Engineer: This site on a nuclear transport factor 2 family protein mixes acidic side chains with aromatic ones, so a nanobody must cover greasy surface without stranding charges.

The target is MTIQTTRLSDPAVRAFVAAVNAHDREAFRALLAPGATMADDGDDRNLDQWIDQEIFSSNGHMEVDNESNGGRALIARYRNDTWGEMRTRWDFTVDEDGRIARFETGQA

The starting nanobody, numbered sequentially, is QLQLVESGGGLVQAGGSMRLSCAASGSIINKIIGWHRQAPGKQRELVAAIFNDGTKYDDSVKGRFTISRDNTKNTVYLQMNSLKVEDTAVYYCARYGLISPSLQYWGQGTQVTVSS

Predicted structure:
Amino acid sequence: MTIQTTRLSDPAVRAFVAAVNAHDREAFRALLAPGATMADDGDDRNLDQWIDQEIFSSNGHMEVDNESNGGRALIARYRNDTWGEMRTRWDFTVDEDGRIARFETGQA
Amino acid sequence: QLQLVESGGGLVQAGGSMRLSCAASGSIINKIIGWHRQAPGKQRELVAAIFNDGTKYDDSVKGRFTISRDNTKNTVYLQMNSLKVEDTAVYYCARYGLISPSLQYWGQGTQVTVSS
């Protein structure tokens, strides 16, 4: 069952998913805290390189099926041109200013 | 950081078989691991990758190459059958994200030479 993006519980995570699905590079970068970090399948990655390659160059798309941890943990079907559709997990750390300080993703 | 070491390359006659191994320094569970190759004067190209729910192969190797893994040995294998001269390349094991590996995930490579 897909959760509509507008119904996601955490405002930062909601904006994150919207920016991914819209392929809106400027909106996506505006969501991030200074010095934000990320991991993919358990390994830290260069965040700027990862978002360019995984979201914008690969036509990435998220459909959220489940949220937990106050909306800061997601299970989503992530689709891209390289691998097709994959069940993924997403975990977010949001700072006091409401920006994403870290996210982790990988195969669910 | 996960370290990857390739082995198993060498010289083989066309039509022959060879198995490459990629030994990882830690768990490969839930990781996308695969093989790229680079022939002289060409760019690296994806050969095969294995992930939780399946595998992907380049069209040029489908039906001839098989990727597999052994989670207890933290090792990924590439079984190469019906080898052709055009399969001659350095083969690199790589750890992939959702699309591409980082440079930190490339091994040193193992040479495969297919002679006629």

Analyst: Every structure and change in binding here is predicted, not measured. Each step mutates the reference, the best binder so far.

Engineer: Would N30D with G97M hurt the binder's grip?

Analyst: No, predicted binding holds about steady, and the reference stays. Position 30 keeps its backbone hydrogen bond to target Q107. M97 trades a backbone bond to target W83 for packing on target D40 and R45, while neighbours lose hydrogen bonds, perhaps cancelling the gain.

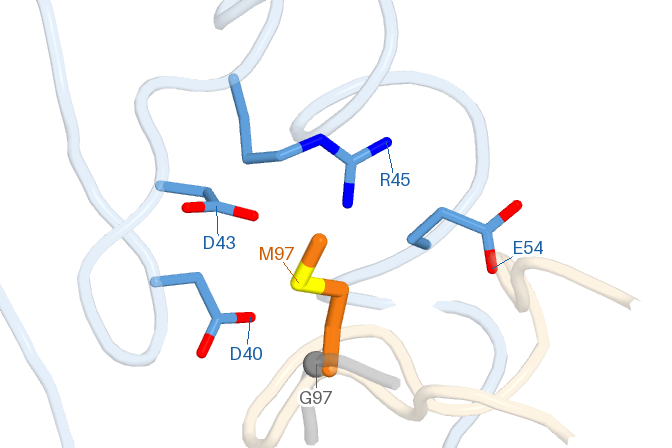
G97M, old side chain gray and new orange, with target D40, D43, R45 and E54 in blue. Only one of the repeated predictions is pictured each time, with dashes for its possible hydrogen bonds; the text counts only contacts that most of the models share.

Engineer: Is the effect of I32W with K56W positive, negative or null?

Analyst: Strongly negative, as modelled. I32 packs against target M86 and Q107, and K56 against target W83. Tryptophans may crowd these spots, but the variant has no reliable pose.

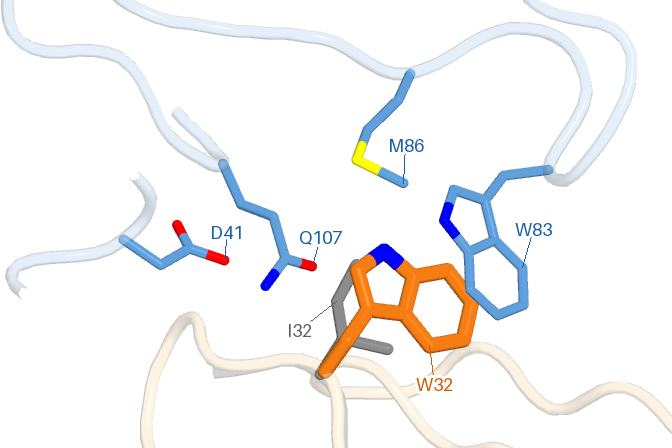
I32W laid onto the reference pose, near target M86 and Q107.

Engineer: After N52M and I99R, does the binder attach better?

Analyst: No, it is predicted to attach less well. N52 contacts target Q107, and I99 target E54. Arginine might seem to suit that acid, but no dependable structure supports the pairing.

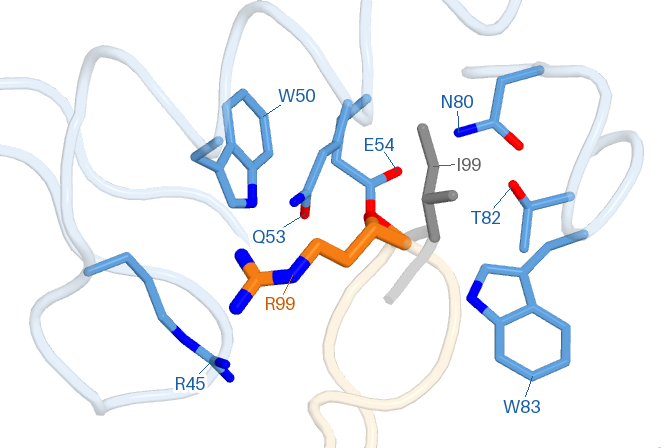
I99R with target W50, Q53 and E54.

Engineer: Do I32A, A49Y and L98M push affinity up or down?

Analyst: Far down, by prediction. I32A shortens a side chain touching target M86, A49Y adds bulk beside target W83, and L98M alters a residue backbone-bonded to target D40. The new contacts are uncertain.

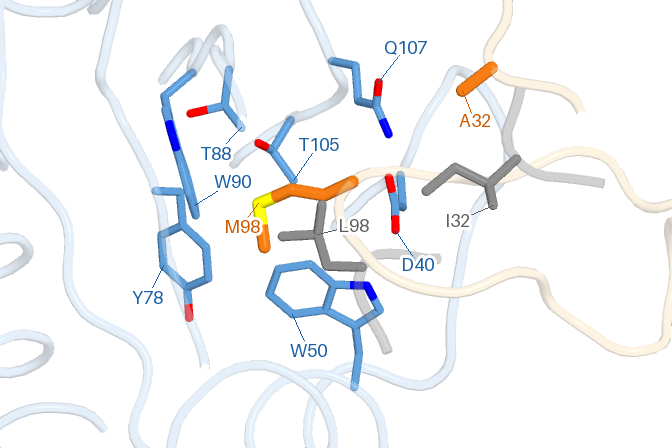
L98M and I32A with target D40, T105 and Q107.

Engineer: Would R95N with I99F weaken the hold?

Analyst: No, it improves predicted binding and becomes the reference. N95 gives up a salt bridge to target D43 but removes a positive charge near target R45. Where I99 packs on target E54, F99 also reaches target W50, Y78, W90 and T105. The ring plausibly suits this aromatic pocket, though neither mutation is isolated.

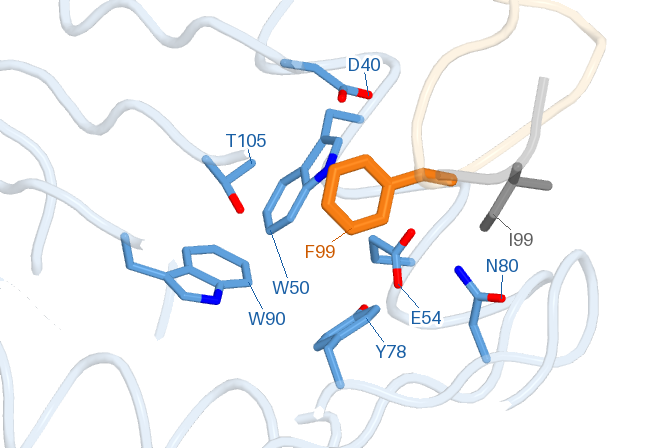
I99F with target W50, E54, Y78, W90 and T105.

Engineer: What is the effect of A49M, K56T and N95L?

Analyst: Very negative in the prediction, with no trustworthy pose. N95 only grazes target D43, but A49 and K56 both touch target W83, so disturbed packing there is a possible cause.

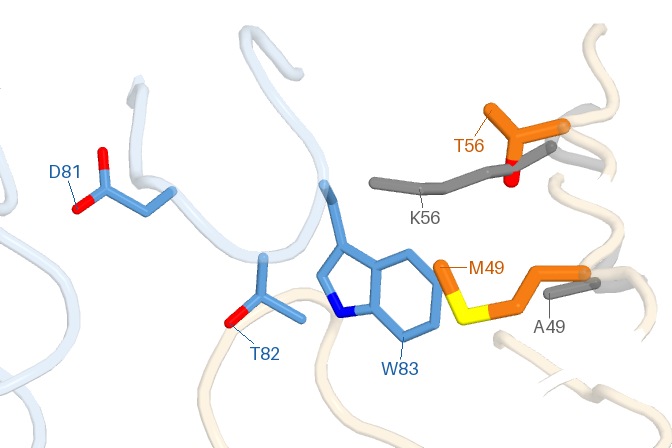
K56T and A49M laid onto the reference pose, near target T82 and W83.

Engineer: Does it attach better with F51S, Y96F and L103R?

Analyst: No, modelled attachment is far poorer. The original residues rest on target M86, W83 and R45 respectively. Losing F51's ring or bringing like charges together could hurt, but the variant's placement is unresolved.

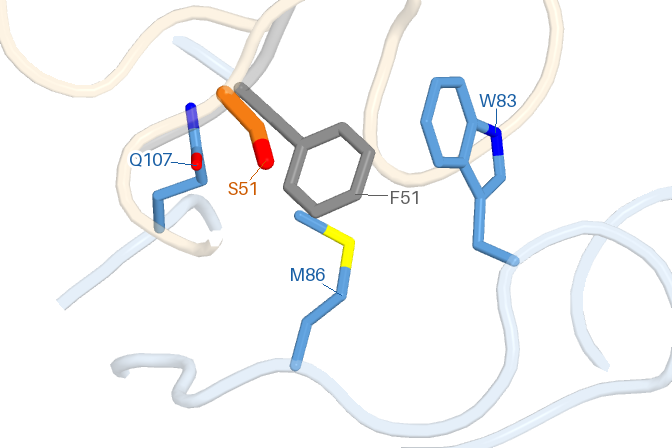
F51S with target W83, M86 and Q107.

Engineer: Which way do K31Y, G97T and L98P move affinity?

Analyst: Computed affinity drops steeply, leaving no clear pose. K31 salt-bridges target D43, while the G97 and L98 backbones bond to target W83. Proline lacks an amide hydrogen and restricts the backbone, which may disrupt this loop.

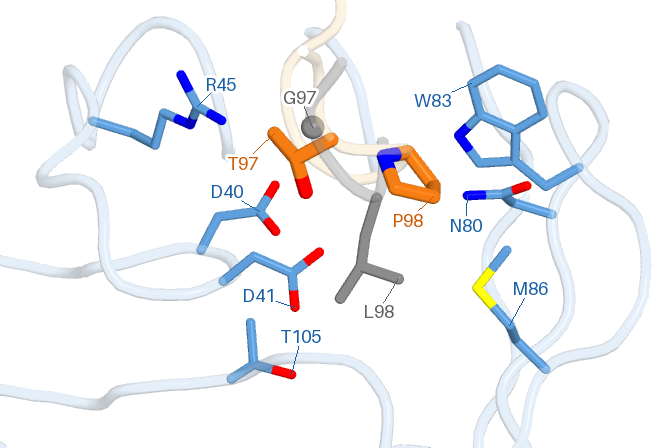
L98P and G97T laid onto the reference pose, near target D40 and W83.

Engineer: Would K31Y, N95R and F99L hurt the grip?

Analyst: Yes, predicted binding weakens greatly. Binder R95 returns, but K31's salt bridge and F99's ring go. Those losses may matter, though no reliable pose shows it.

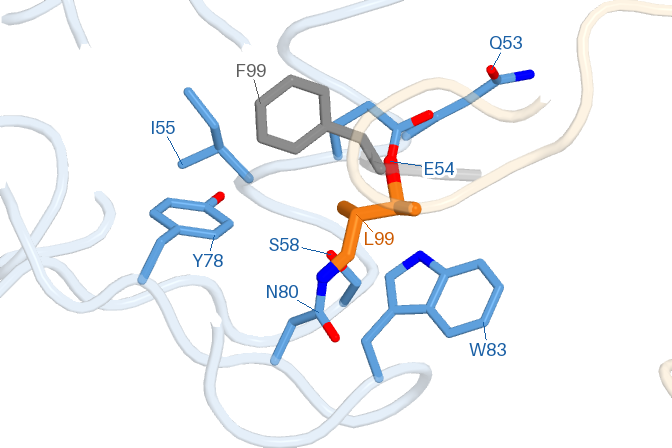
F99L with target E54, I55 and Y78.

Engineer: Are N30Y, I32W and F99H together positive, negative or null?

Analyst: Heavily negative, as computed, and the geometry is uncertain. Histidine may be too polar for the aromatic pocket, and tryptophan too large where I32 meets target W83, M86 and Q107.

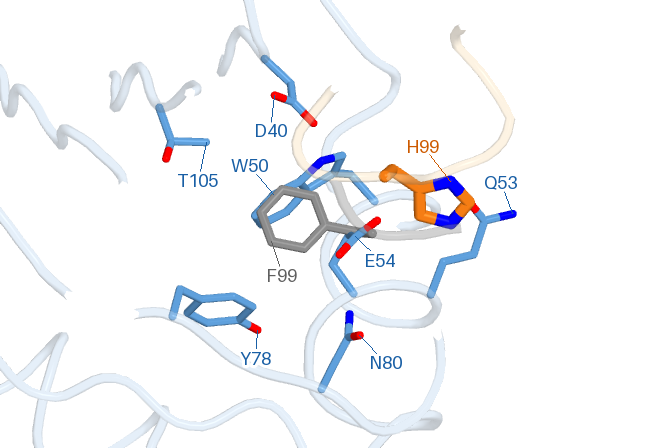
F99H with target W50, E54 and Y78.

Engineer: Is attachment better after N30L, F99L and L103I?

Analyst: No, it is expected to be weaker. L30 keeps the backbone bond to target Q107. L99 still touches target W50, E54 and Y78 but misses W90 and T105, suggesting an underfilled pocket, and position 103 loses its packing on target R45.

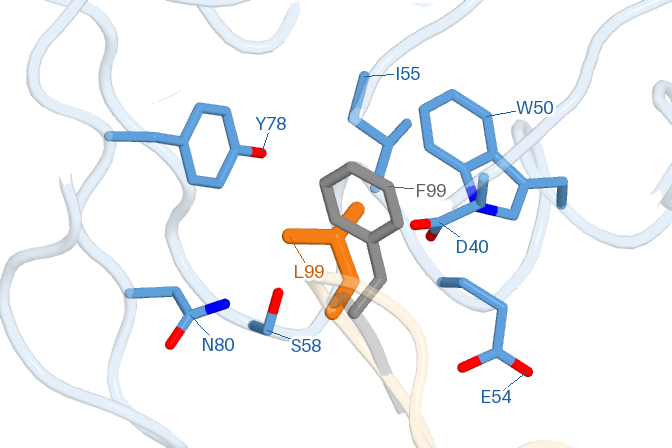
F99L with target W50, E54 and Y78.

Engineer: Do Y96R, G97E and S102T send affinity up or down?

Analyst: Sharply down, in the prediction. Y96 packs against target W83, and G97's backbone bonds to it. Charges may fit poorly there, but the new arrangement is unknown.

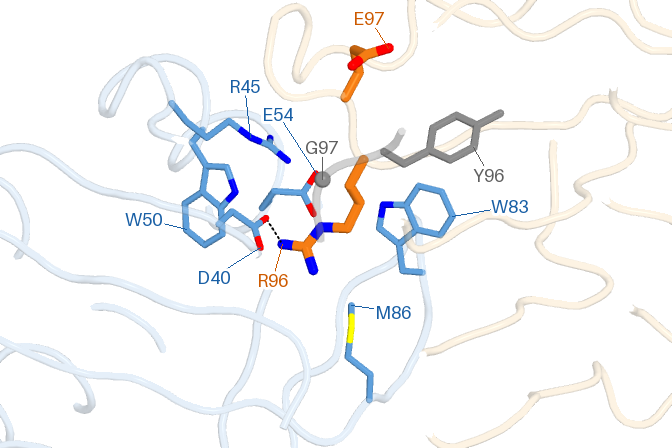
Y96R and G97E with target D40, E54 and W83.

Engineer: Would Y96L with S102T loosen the hold?

Analyst: Yes, modelled binding is much weaker, without a settled pose. S102 only brushes target Q53, so losing the ring against target W83 is a tempting explanation, but this step and the previous one share S102T.

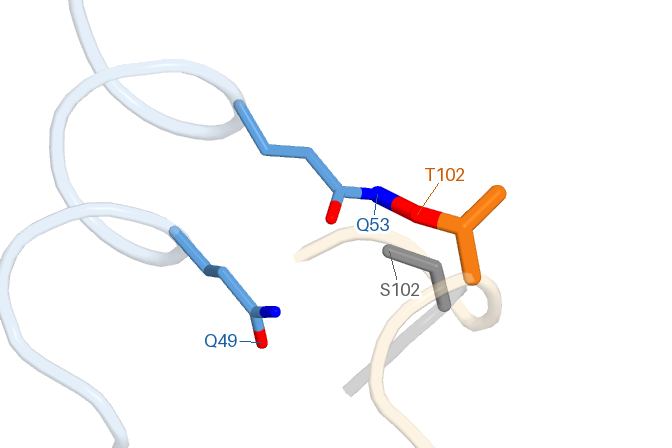
S102T with target Q49 and Q53.

Engineer: What effect do K31Y, G97S and P101Y have?

Analyst: A positive predicted one, making this the reference. Y31 loses the salt bridge to target D43, but S97 adds a hydrogen bond to target E54. Where P101 only packs on target T82, Y101 also bonds to its backbone and covers target W83. These gains may outweigh the loss.

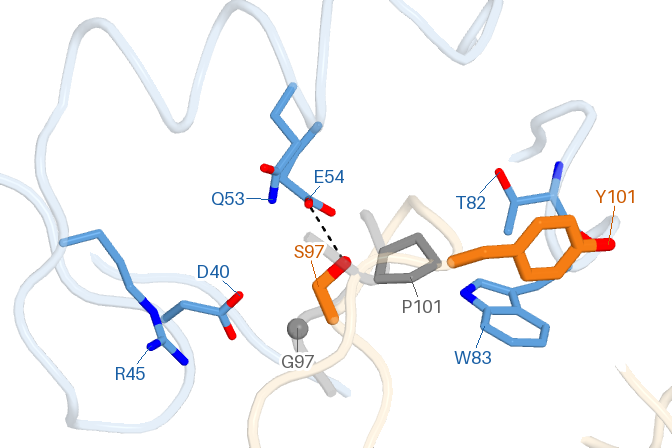
G97S and P101Y with target E54, T82 and W83.

Engineer: Does it attach better after S97F and Y101V?

Analyst: No, far less well by prediction. Both mutations remove hydroxyls, from residues that bond to target E54 and T82. Phenylalanine may also crowd the loop, though its placement is unclear.

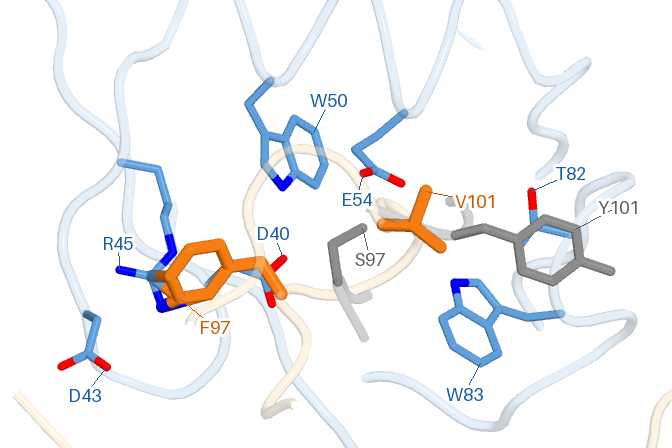
S97F and Y101V with target E54, T82 and W83.

Engineer: Do Y31K, S97G and Y101L push affinity up or down?

Analyst: Far up, as modelled, and this becomes the reference. K31 now salt-bridges target D41. G97 loses the bond to target E54, while L98's backbone gains one. L101 keeps the packing on target T82 and W83 without tyrosine's hydrogen bond. Only P101L separates this binder from the R95N, I99F design, so leucine is favored over proline there.

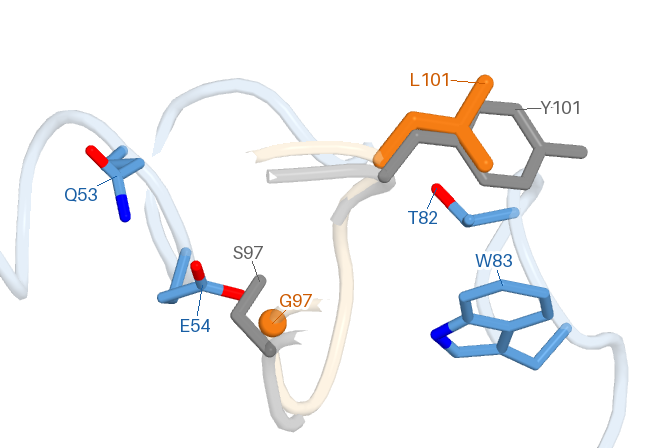
Y101L and S97G with target E54, T82 and W83.

Engineer: Would F51L, K56H and G97S hurt the grip?

Analyst: Yes, predicted binding falls greatly, with no credible pose. All these positions contact target W83. Serine 97 appears in an earlier improvement, so suspicion leans toward F51L or K56H.

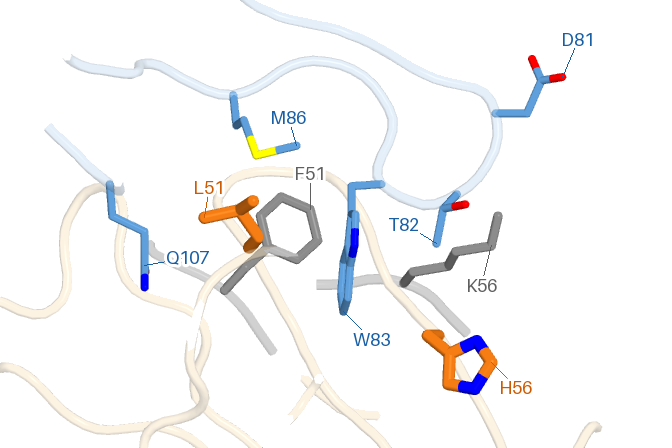
F51L and K56H with target T82, W83 and M86.

Engineer: Is the effect of I32L, F51V and S102R positive, negative or null?

Analyst: Strongly negative, by computation. I32 and F51 lie against target W83, and S102 against target Q53. Hydrophobicity without matching shape may be insufficient, but the new contacts cannot be assigned.

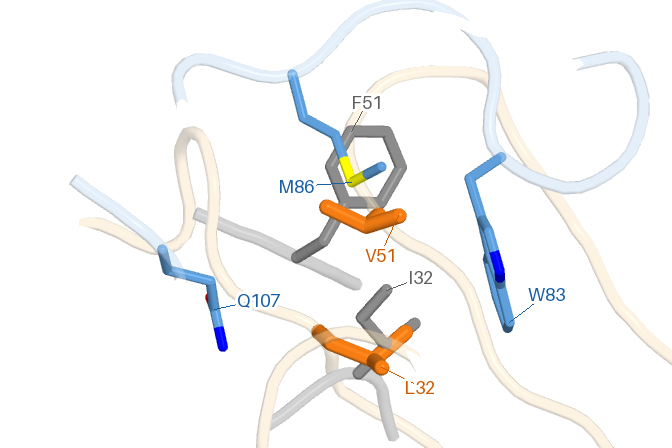
F51V and I32L with target W83, M86 and Q107.

Engineer: After I32M, F51I and N52Y, does it attach better?

Analyst: No, expected attachment is far weaker and the pose indeterminate. The ring against target W83 and M86 goes again, as does the asparagine bonding to target A108's backbone. Either loss could contribute.

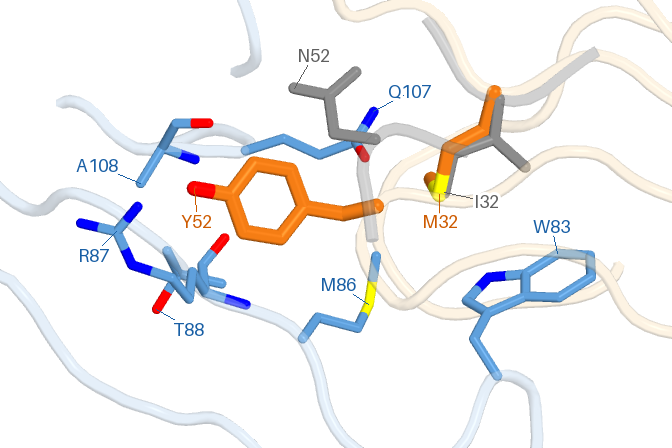
N52Y and I32M laid onto the reference pose, near target W83, Q107 and A108.

Engineer: Which design comes out best overall?

Analyst: The one carrying R95N, I99F and P101L, predicted to bind far better than the start: QLQLVESGGGLVQAGGSMRLSCAASGSIINKIIGWHRQAPGKQRELVAAIFNDGTKYDDSVKGRFTISRDNTKNTVYLQMNSLKVEDTAVYYCANYGLFSLSLQYWGQGTQVTVSS

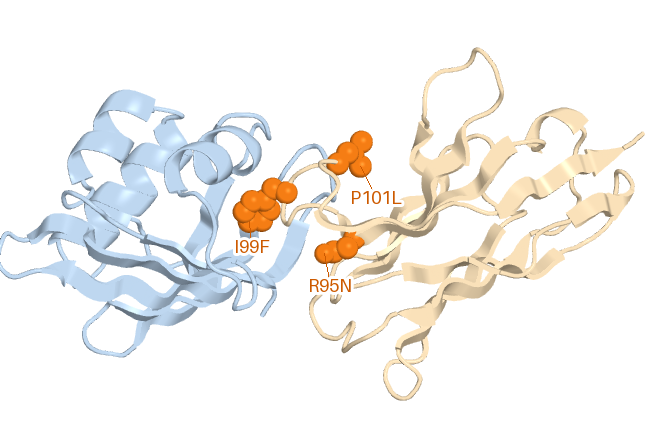
The final complex, target pale blue and binder pale orange, with side chains that differ from the start as orange spheres.

Engineer: What does this target want from a binder?

Analyst: The predictions favor hydrophobic packing from CDR3: phenylalanine at binder 99, among target I55, Y78, M86 and W90, and leucine at 101, over target T82 and W83. Binder I32, A49, F51, K56 and Y96 also surround target W83, while the backbone from 97 to 100 bonds to target E54, T82 and W83. Polar partners complete the interface, with binder K31 at target D41 and binder N52 at target Q107 and A108. The best design has neutral asparagine at 95.

They favor keeping position 97 small, although methionine is tolerated in one pairing. They disfavor removing the rings at 51, 96 or 99, enlarging 32 or 49, and putting proline at 98. These mutations come in combinations, so each warning about a single position remains an inference.